# Reading a minibinder's interface with a putative pre-16S rRNA nuclease

The surface this binder covers has two neighbouring parts. One is a loop and strand rich in rings, offering both nonpolar faces and backbone for hydrogen bonds. The other is a polar loop with helices on either side. Both belong to a putative pre-16S rRNA nuclease from the Parcubacteria group, and the sequence used may be a single domain of it.

Target: MKLLAIDWGEKRLGLAISQDEKWAFPWKVLEITGLTKAIEAISEIIEAEKIETLVIGLPIGLNGKDTEQTSRIREIVADLRNVLEVPVETVDERLTSEAAEKLNLESGKTKGPTDAVAAAQILETFLQQKNS

Starting binder, 93 residues: QSYVGIVEEEDNVVLTVMDDEKMFIFVIPKKYVEIEYDGDNVTLTIDVDGEKFEAEGPYDPSLQPFEISDDEAKELIDILKKEGFQVYSRTKQ

A model of the two together, with the target as the first chain:
Amino acid sequence: MKLLAIDWGEKRLGLAISQDEKWAFPWKVLEITGLTKAIEAISEIIEAEKIETLVIGLPIGLNGKDTEQTSRIREIVADLRNVLEVPVETVDERLTSEAAEKLNLESGKTKGPTDAVAAAQILETFLQQKNS
Amino acid sequence: QSYVGIVEEEDNVVLTVMDDEKMFIFVIPKKYVEIEYDGDNVTLTIDVDGEKFEAEGPYDPSLQPFEISDDEAKELIDILKKEGFQVYSRTKQ
């Protein structure tokens, strides 16, 4: 019911939340000071906010093959699954680009999607797949 | 009842305005947005070339988004859509 999604970037984590599976909205941005500290911060958020499912975006290459970044995120997902007591699910980020286009994503006055908006797109895609 | 979520990023503020029926996400350059925290309250001020908006509500980081009136939400959405800051919208049903 209550979900957290993460866009796991190089310098920052974009966070989005859904409290009732109705809306996926941008929530926070965290700076990455180290993998261990990032995992601890996520664990604390999950406990404090009573998150029931964690969703992580997978940056799969456009040809459907893993890149070096994809492999790094899969390792992070494995680490999270070893530490967390909630399910850790993944979303193919190629699907989030398609979802954003259908949802009228515009880049006119901005310089592309932000970290928190990207996380909201990941969570929206997961909810659409779950509820379809 | 309407709600607004605020995410401050490096160069932009992300505003999410929603109710039971619809949700809008806006990405706004920081120069147009002022956010003041005063104890348990937040004041959101927007000034886009003379188009002005202000709302105040209780602030708790773990309870985002915070409440605004439906009239305030309509005014905020109208201004930000007109200025071209909308990046997402969805109507639930």

The first part runs from target W23 to V29, and the second from about L103 to E124. All structures and changes in binding described here are predictions, and none has been measured. Each mutant is built on the best design so far and compared with it, and every replacement is in the binder.

## E21N

This mutant ranks level with the starting design and is not kept. Glutamate and asparagine both only graze target W23, so the charge in this loop seems to matter little.

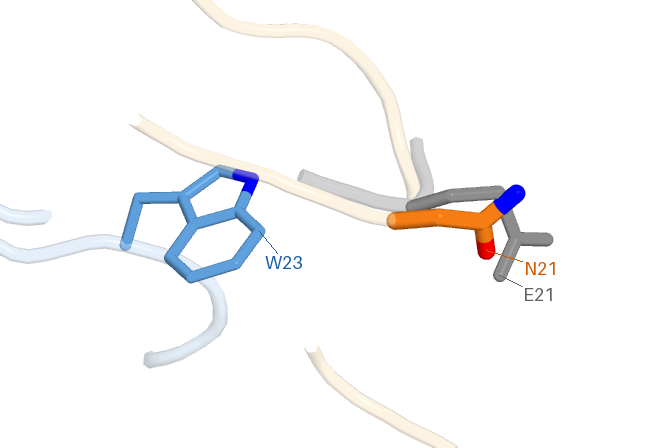
E21N near target W23, with the old side chain in gray, the new one in orange and the target in blue. The close-ups each come from a single predicted structure, whose polar contacts are dashed; the discussion ignores those that don't recur across predictions.

## M23L and F85Q

Together these leave predicted binding essentially unchanged, and neither is kept. Leucine rests against target W23 as methionine does, as might be expected of a similarly sized hydrophobic residue. Glutamine gives up the phenylalanine's packing against target K109, and binder M18 loses W23, at no evident net cost.

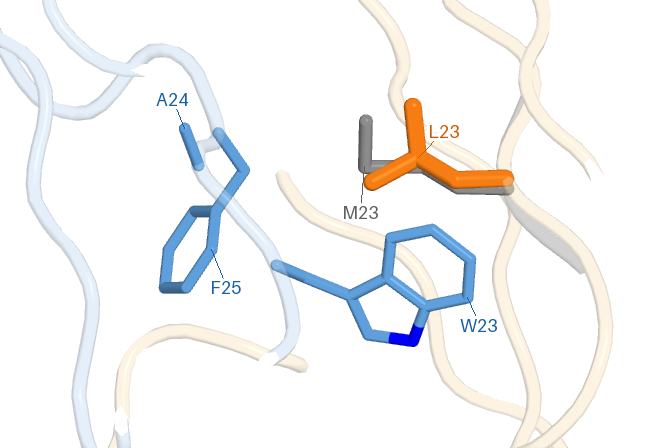
M23L beside target W23, A24 and F25.

## V14K and F85M

The pair gives a far poorer predicted binder and is dropped. Binder V14 sits against target P26 and V117, whereas lysine only skims that area, and methionine at 85 makes no lasting contact. The binder shifts, and its V7 loses target P26 and K28. A long, charged side chain plausibly fits badly on this nonpolar patch, though the two replacements are not separated.

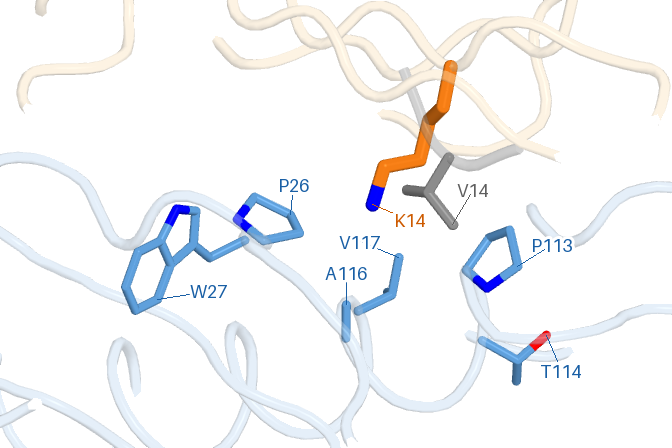
V14K among target P26, W27, P113, T114, A116 and V117.

## D19A and F85M

This mutant ranks lower and is set aside. Binder D19 makes a backbone hydrogen bond to target W23, which disappears with alanine, and position 85 again loses target K109. Alanine has the same backbone atoms, so the aspartate may help by shaping its loop. Either replacement could account for the decline.

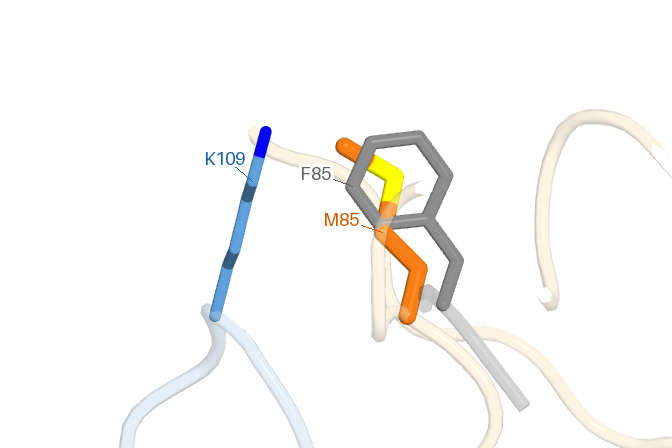
F85M near target K109.

## K22H

Predicted binding holds steady with K22H, which is not adopted. Histidine, like the lysine, lies at the fringe of target W23 without settling against it.

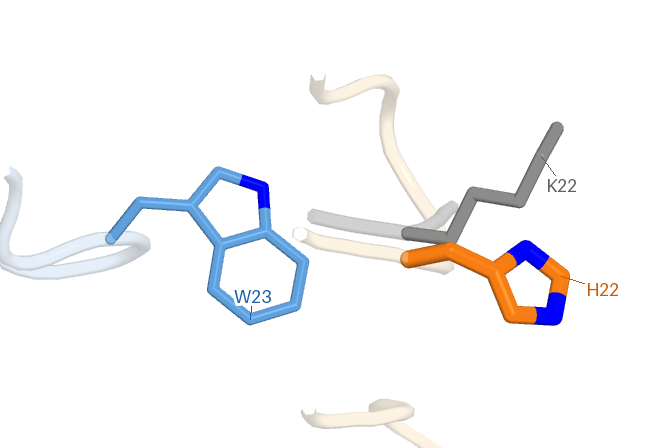
K22H near target W23.

## S89N

The ranking hardly moves, so serine stays. Neither side chain has a persistent target contact. Elsewhere, binder M23 gains target F25 while binder E9 loses its hydrogen bond to the backbone of target A116.

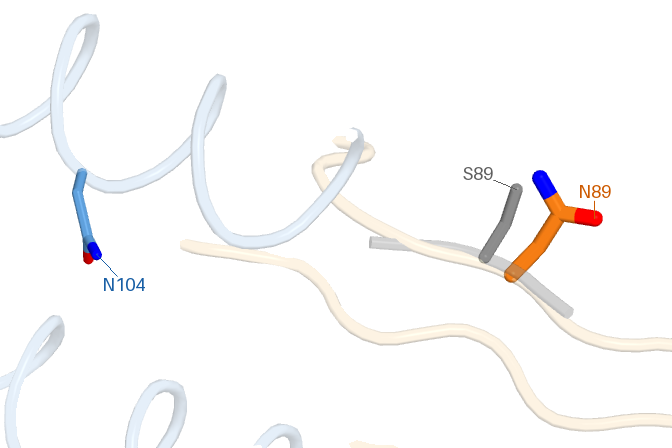
S89N with target N104.

## P61L and S62N

These replacements make no appreciable difference to the ranking and are left behind. The original loop residues brush target W27, K28 and E49, and the new ones are just as loosely engaged. Larger side chains here produce no firm contact.

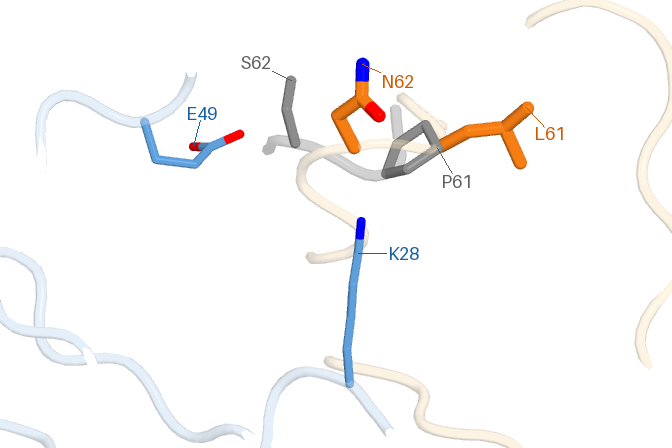
S62N and P61L near target K28 and E49.

## T16V

T16V is a poorer predicted binder, and threonine is retained. Threonine lies against target F25 and P26, while valine keeps only P26. The backbone hydrogen bond from binder D19 to target W23 also goes, as does the packing of binder P65 against F25 and binder R90 against target E124.

Valine is nearly the same shape as threonine, with a methyl in place of the hydroxyl. That hydroxyl may help position the surrounding structure, although it shows no hydrogen bond to the target. A nonpolar neighbourhood does not always reward a more nonpolar residue.

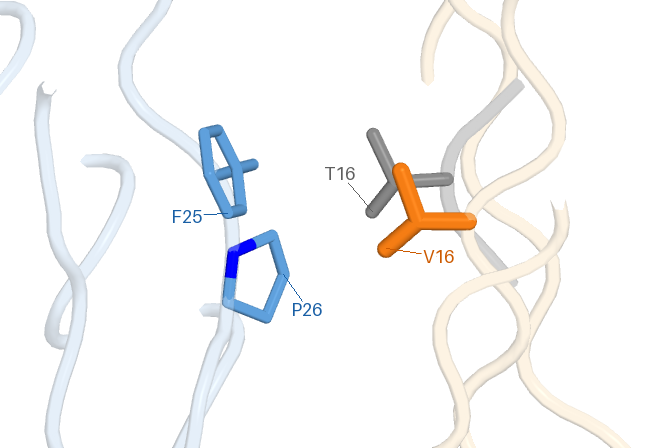
T16V beside target F25 and P26.

## K22Y

Tyrosine ranks alongside lysine and is not taken up. Its ring could in principle stack with target W23, but it makes only glancing contact, as histidine does.

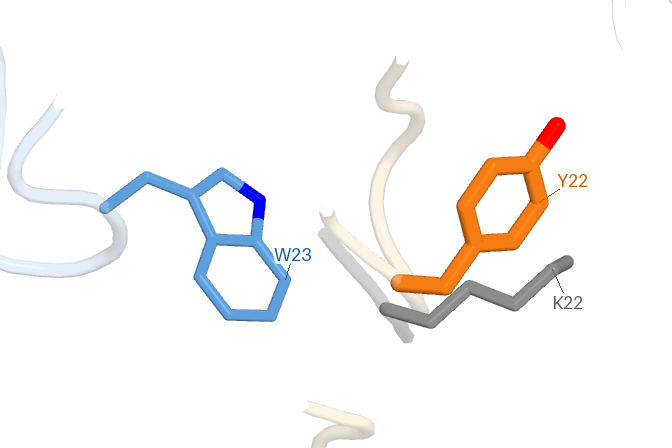
K22Y near target W23.

## E9Y and E21D

The result is neither a better nor a poorer predicted binder, and the pair is not kept. Binder E9 hydrogen-bonds to target T114 and the backbone of A116, but lies near the like-charged D115. Tyrosine trades these for packing against target R12, V29, E31 and G112, with a hydrogen bond to E31. Aspartate at 21 stays peripheral to target W23.

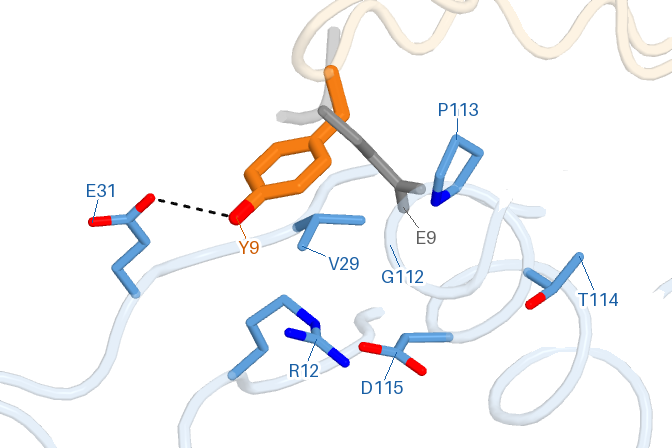
E9Y among target R12, V29, E31, G112, P113, T114 and D115.

## E9Y

On its own, E9Y also ranks level, and glutamate remains. The ring lies against target R12 and V29, this time without a hydrogen bond. Binder I25 gains target V117 while binder V27 loses target T114. New packing and relief from charge repulsion may roughly offset the lost bonds.

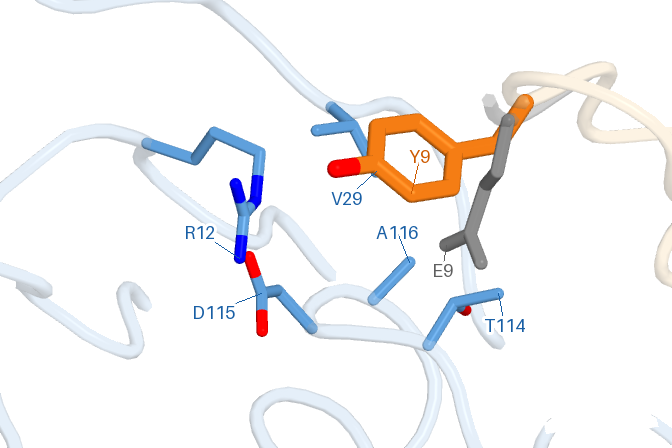
E9Y with target R12, V29, T114, D115 and A116.

## P61E and G84Y

No clear change in predicted binding follows, and both are dropped. Glutamate at 61 only brushes target K28, forming no salt bridge despite the opposite charge. Glycine at 84 is marginally in touch with target K109, and tyrosine finds no stable partner.

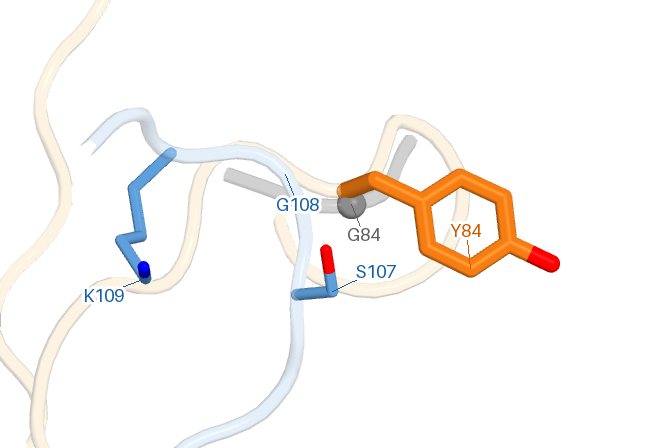
G84Y near target S107, G108 and K109.

## D20P and E83I

This combination ranks lower and goes no further. Binder E83 holds target K109 through a salt bridge and a backbone hydrogen bond, and isoleucine keeps neither. Proline at 20 restricts the backbone of a loop beside target W23, and binder T16 loses target F25. Both the missing charge pair and the stiffer loop are plausible causes.

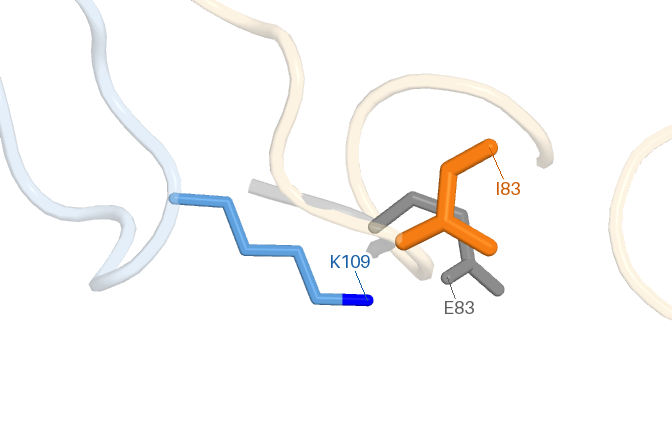
E83I near target K109.

## E9L and M23I

The mutant ties, in effect, with the best design so far and does not displace it. Leucine at 9 meets target V29 and P113 without the glutamate's hydrogen bonds, and isoleucine at 23 still covers target W23. All the residues tried at 9 reach V29, which may explain why such different chemistries are tolerated.

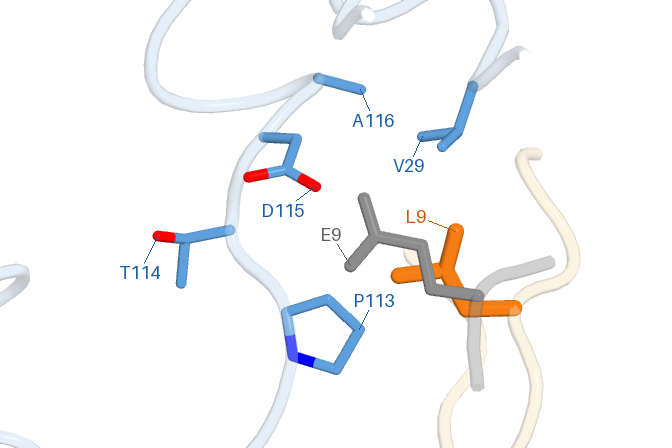
E9L among target V29, P113, T114, D115 and A116.

## V87S

V87S ranks higher and becomes the best design so far. Valine packs against target L105, whereas serine makes only light contact along N104 to S107. Nearby, binder Y88 gains target V117 and binder R90 gains target L103. A smaller, polar residue may suit this largely polar loop and let its neighbours settle against the helices.

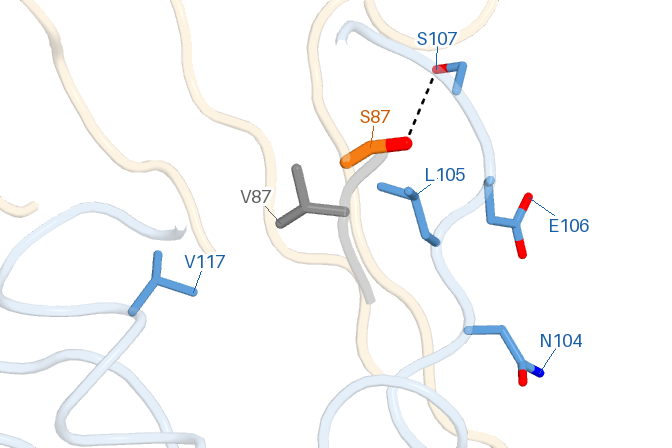
V87S with target N104, L105, E106, S107 and V117.

## V7H

Added to the V87S design, V7H ranks far lower and is rejected. Valine fits against target P26, W27, K28 and A116. Histidine gains a hydrogen bond to the W27 backbone but loses P26, and the binder moves. The recently gained contacts with target V117 and L103 vanish too. The larger, polar ring probably cannot fit where valine does, and its hydrogen bond does not compensate.

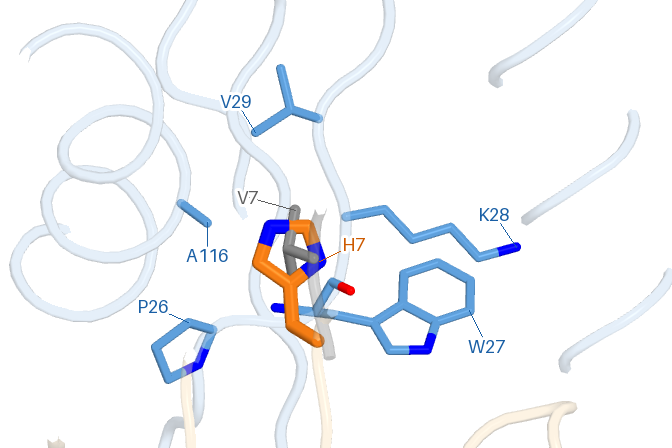
V7H among target P26, W27, K28, V29 and A116.

## T16V and S87K

A far poorer predicted binder results, so T16 and S87 stay. Lysine reaches loosely toward target E106, T110 and T114, and binder Y88 loses target V117. Valine at 16 now contacts both target F25 and P26, more firmly than threonine does in this design, yet binder D19 again loses its bond to target W23. The lysine's bulk may add to the harm, but T16V already ranks lower alone, and their shares are unknown.

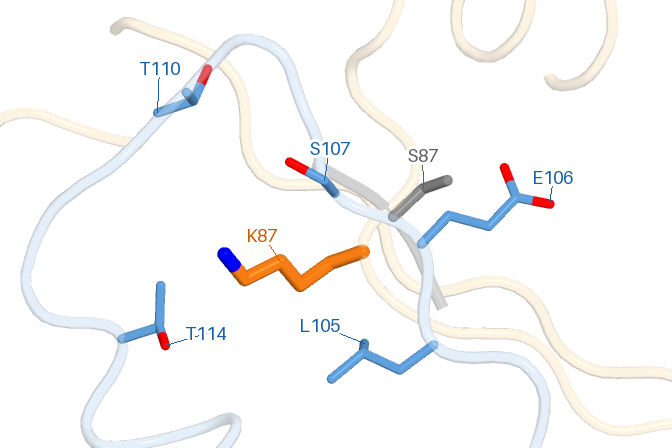
S87K near target L105, E106, S107, T110 and T114.

## P65R and Q86M

This mutant is a better predicted binder, and both replacements are carried forward. Methionine at 86 packs against target S107, which glutamine only skims. Arginine at 65 gives up proline's contact with target F25 and just reaches target Q19.

The residues before it gain contacts: binder S62 makes a backbone hydrogen bond to target W27, L63 meets target Q19, and Q64 meets target K28. Removing proline may free this segment to approach the target, but the credit cannot be divided between the replacements.

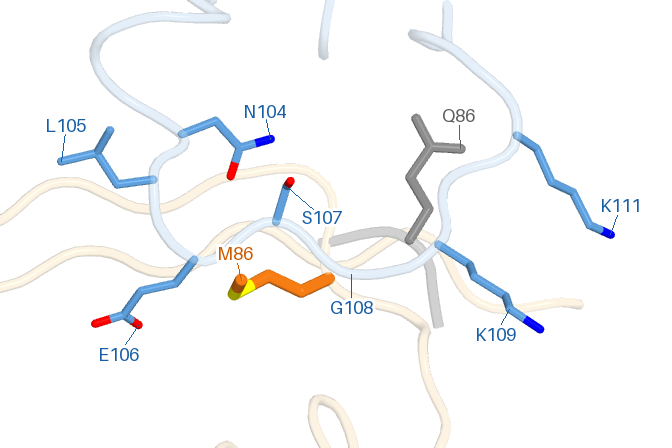
Q86M beside the target loop residues N104 to K109 and K111.

## The resulting design

The best design overall carries P65R, Q86M and V87S. It is a far better predicted binder than the start, and its interface is modelled with confidence.

Final binder: QSYVGIVEEEDNVVLTVMDDEKMFIFVIPKKYVEIEYDGDNVTLTIDVDGEKFEAEGPYDPSLQRFEISDDEAKELIDILKKEGFMSYSRTKQ

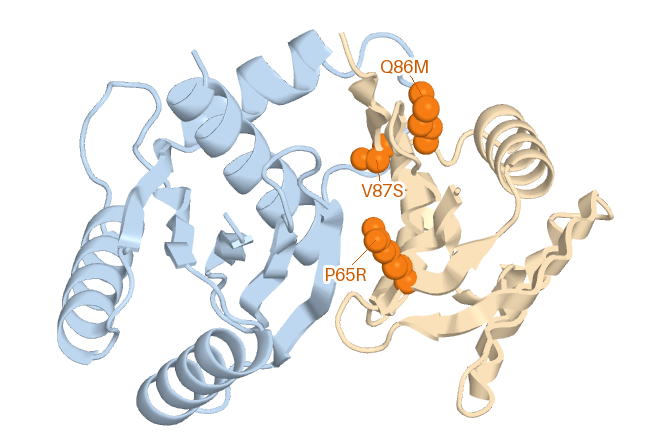
The final complex, with the target in pale blue, the binder in pale orange and the side chains that differ from the start as orange spheres.

## What this target wants

The predictions favor compact hydrophobic side chains at binder positions 7 and 14, against target P26, A116 and V117. Mutants with histidine at 7 or lysine at 14 rank far lower, although the lysine is tested only in a pair. Binder M18, I25 and a hydrophobic residue at 23 cover target F25, P26 and W23. Threonine is preferred to valine at 16, and D19 is worth keeping, since mutants that lose its backbone bond to W23 rank lower.

On the other part of the surface, the predictions favor a small polar residue at 87, with binder Y88 against target V117 and Q121, and binder R90 against target W23 and L103 while pairing with E124. Methionine at 86 and arginine at 65 are favored together, accompanied by hydrogen bonds from binder S62 and Q64 to target W27.

Positions 9, 21, 22, 61, 84 and 89 tolerate the replacements tried without predicted gain. Lysine at 87, methionine at 85, and proline at 20 with isoleucine at 83 appear only in lower-ranking pairs and call for caution. Above all, the predictions argue against bulky polar or charged side chains on the nonpolar patch around target P26.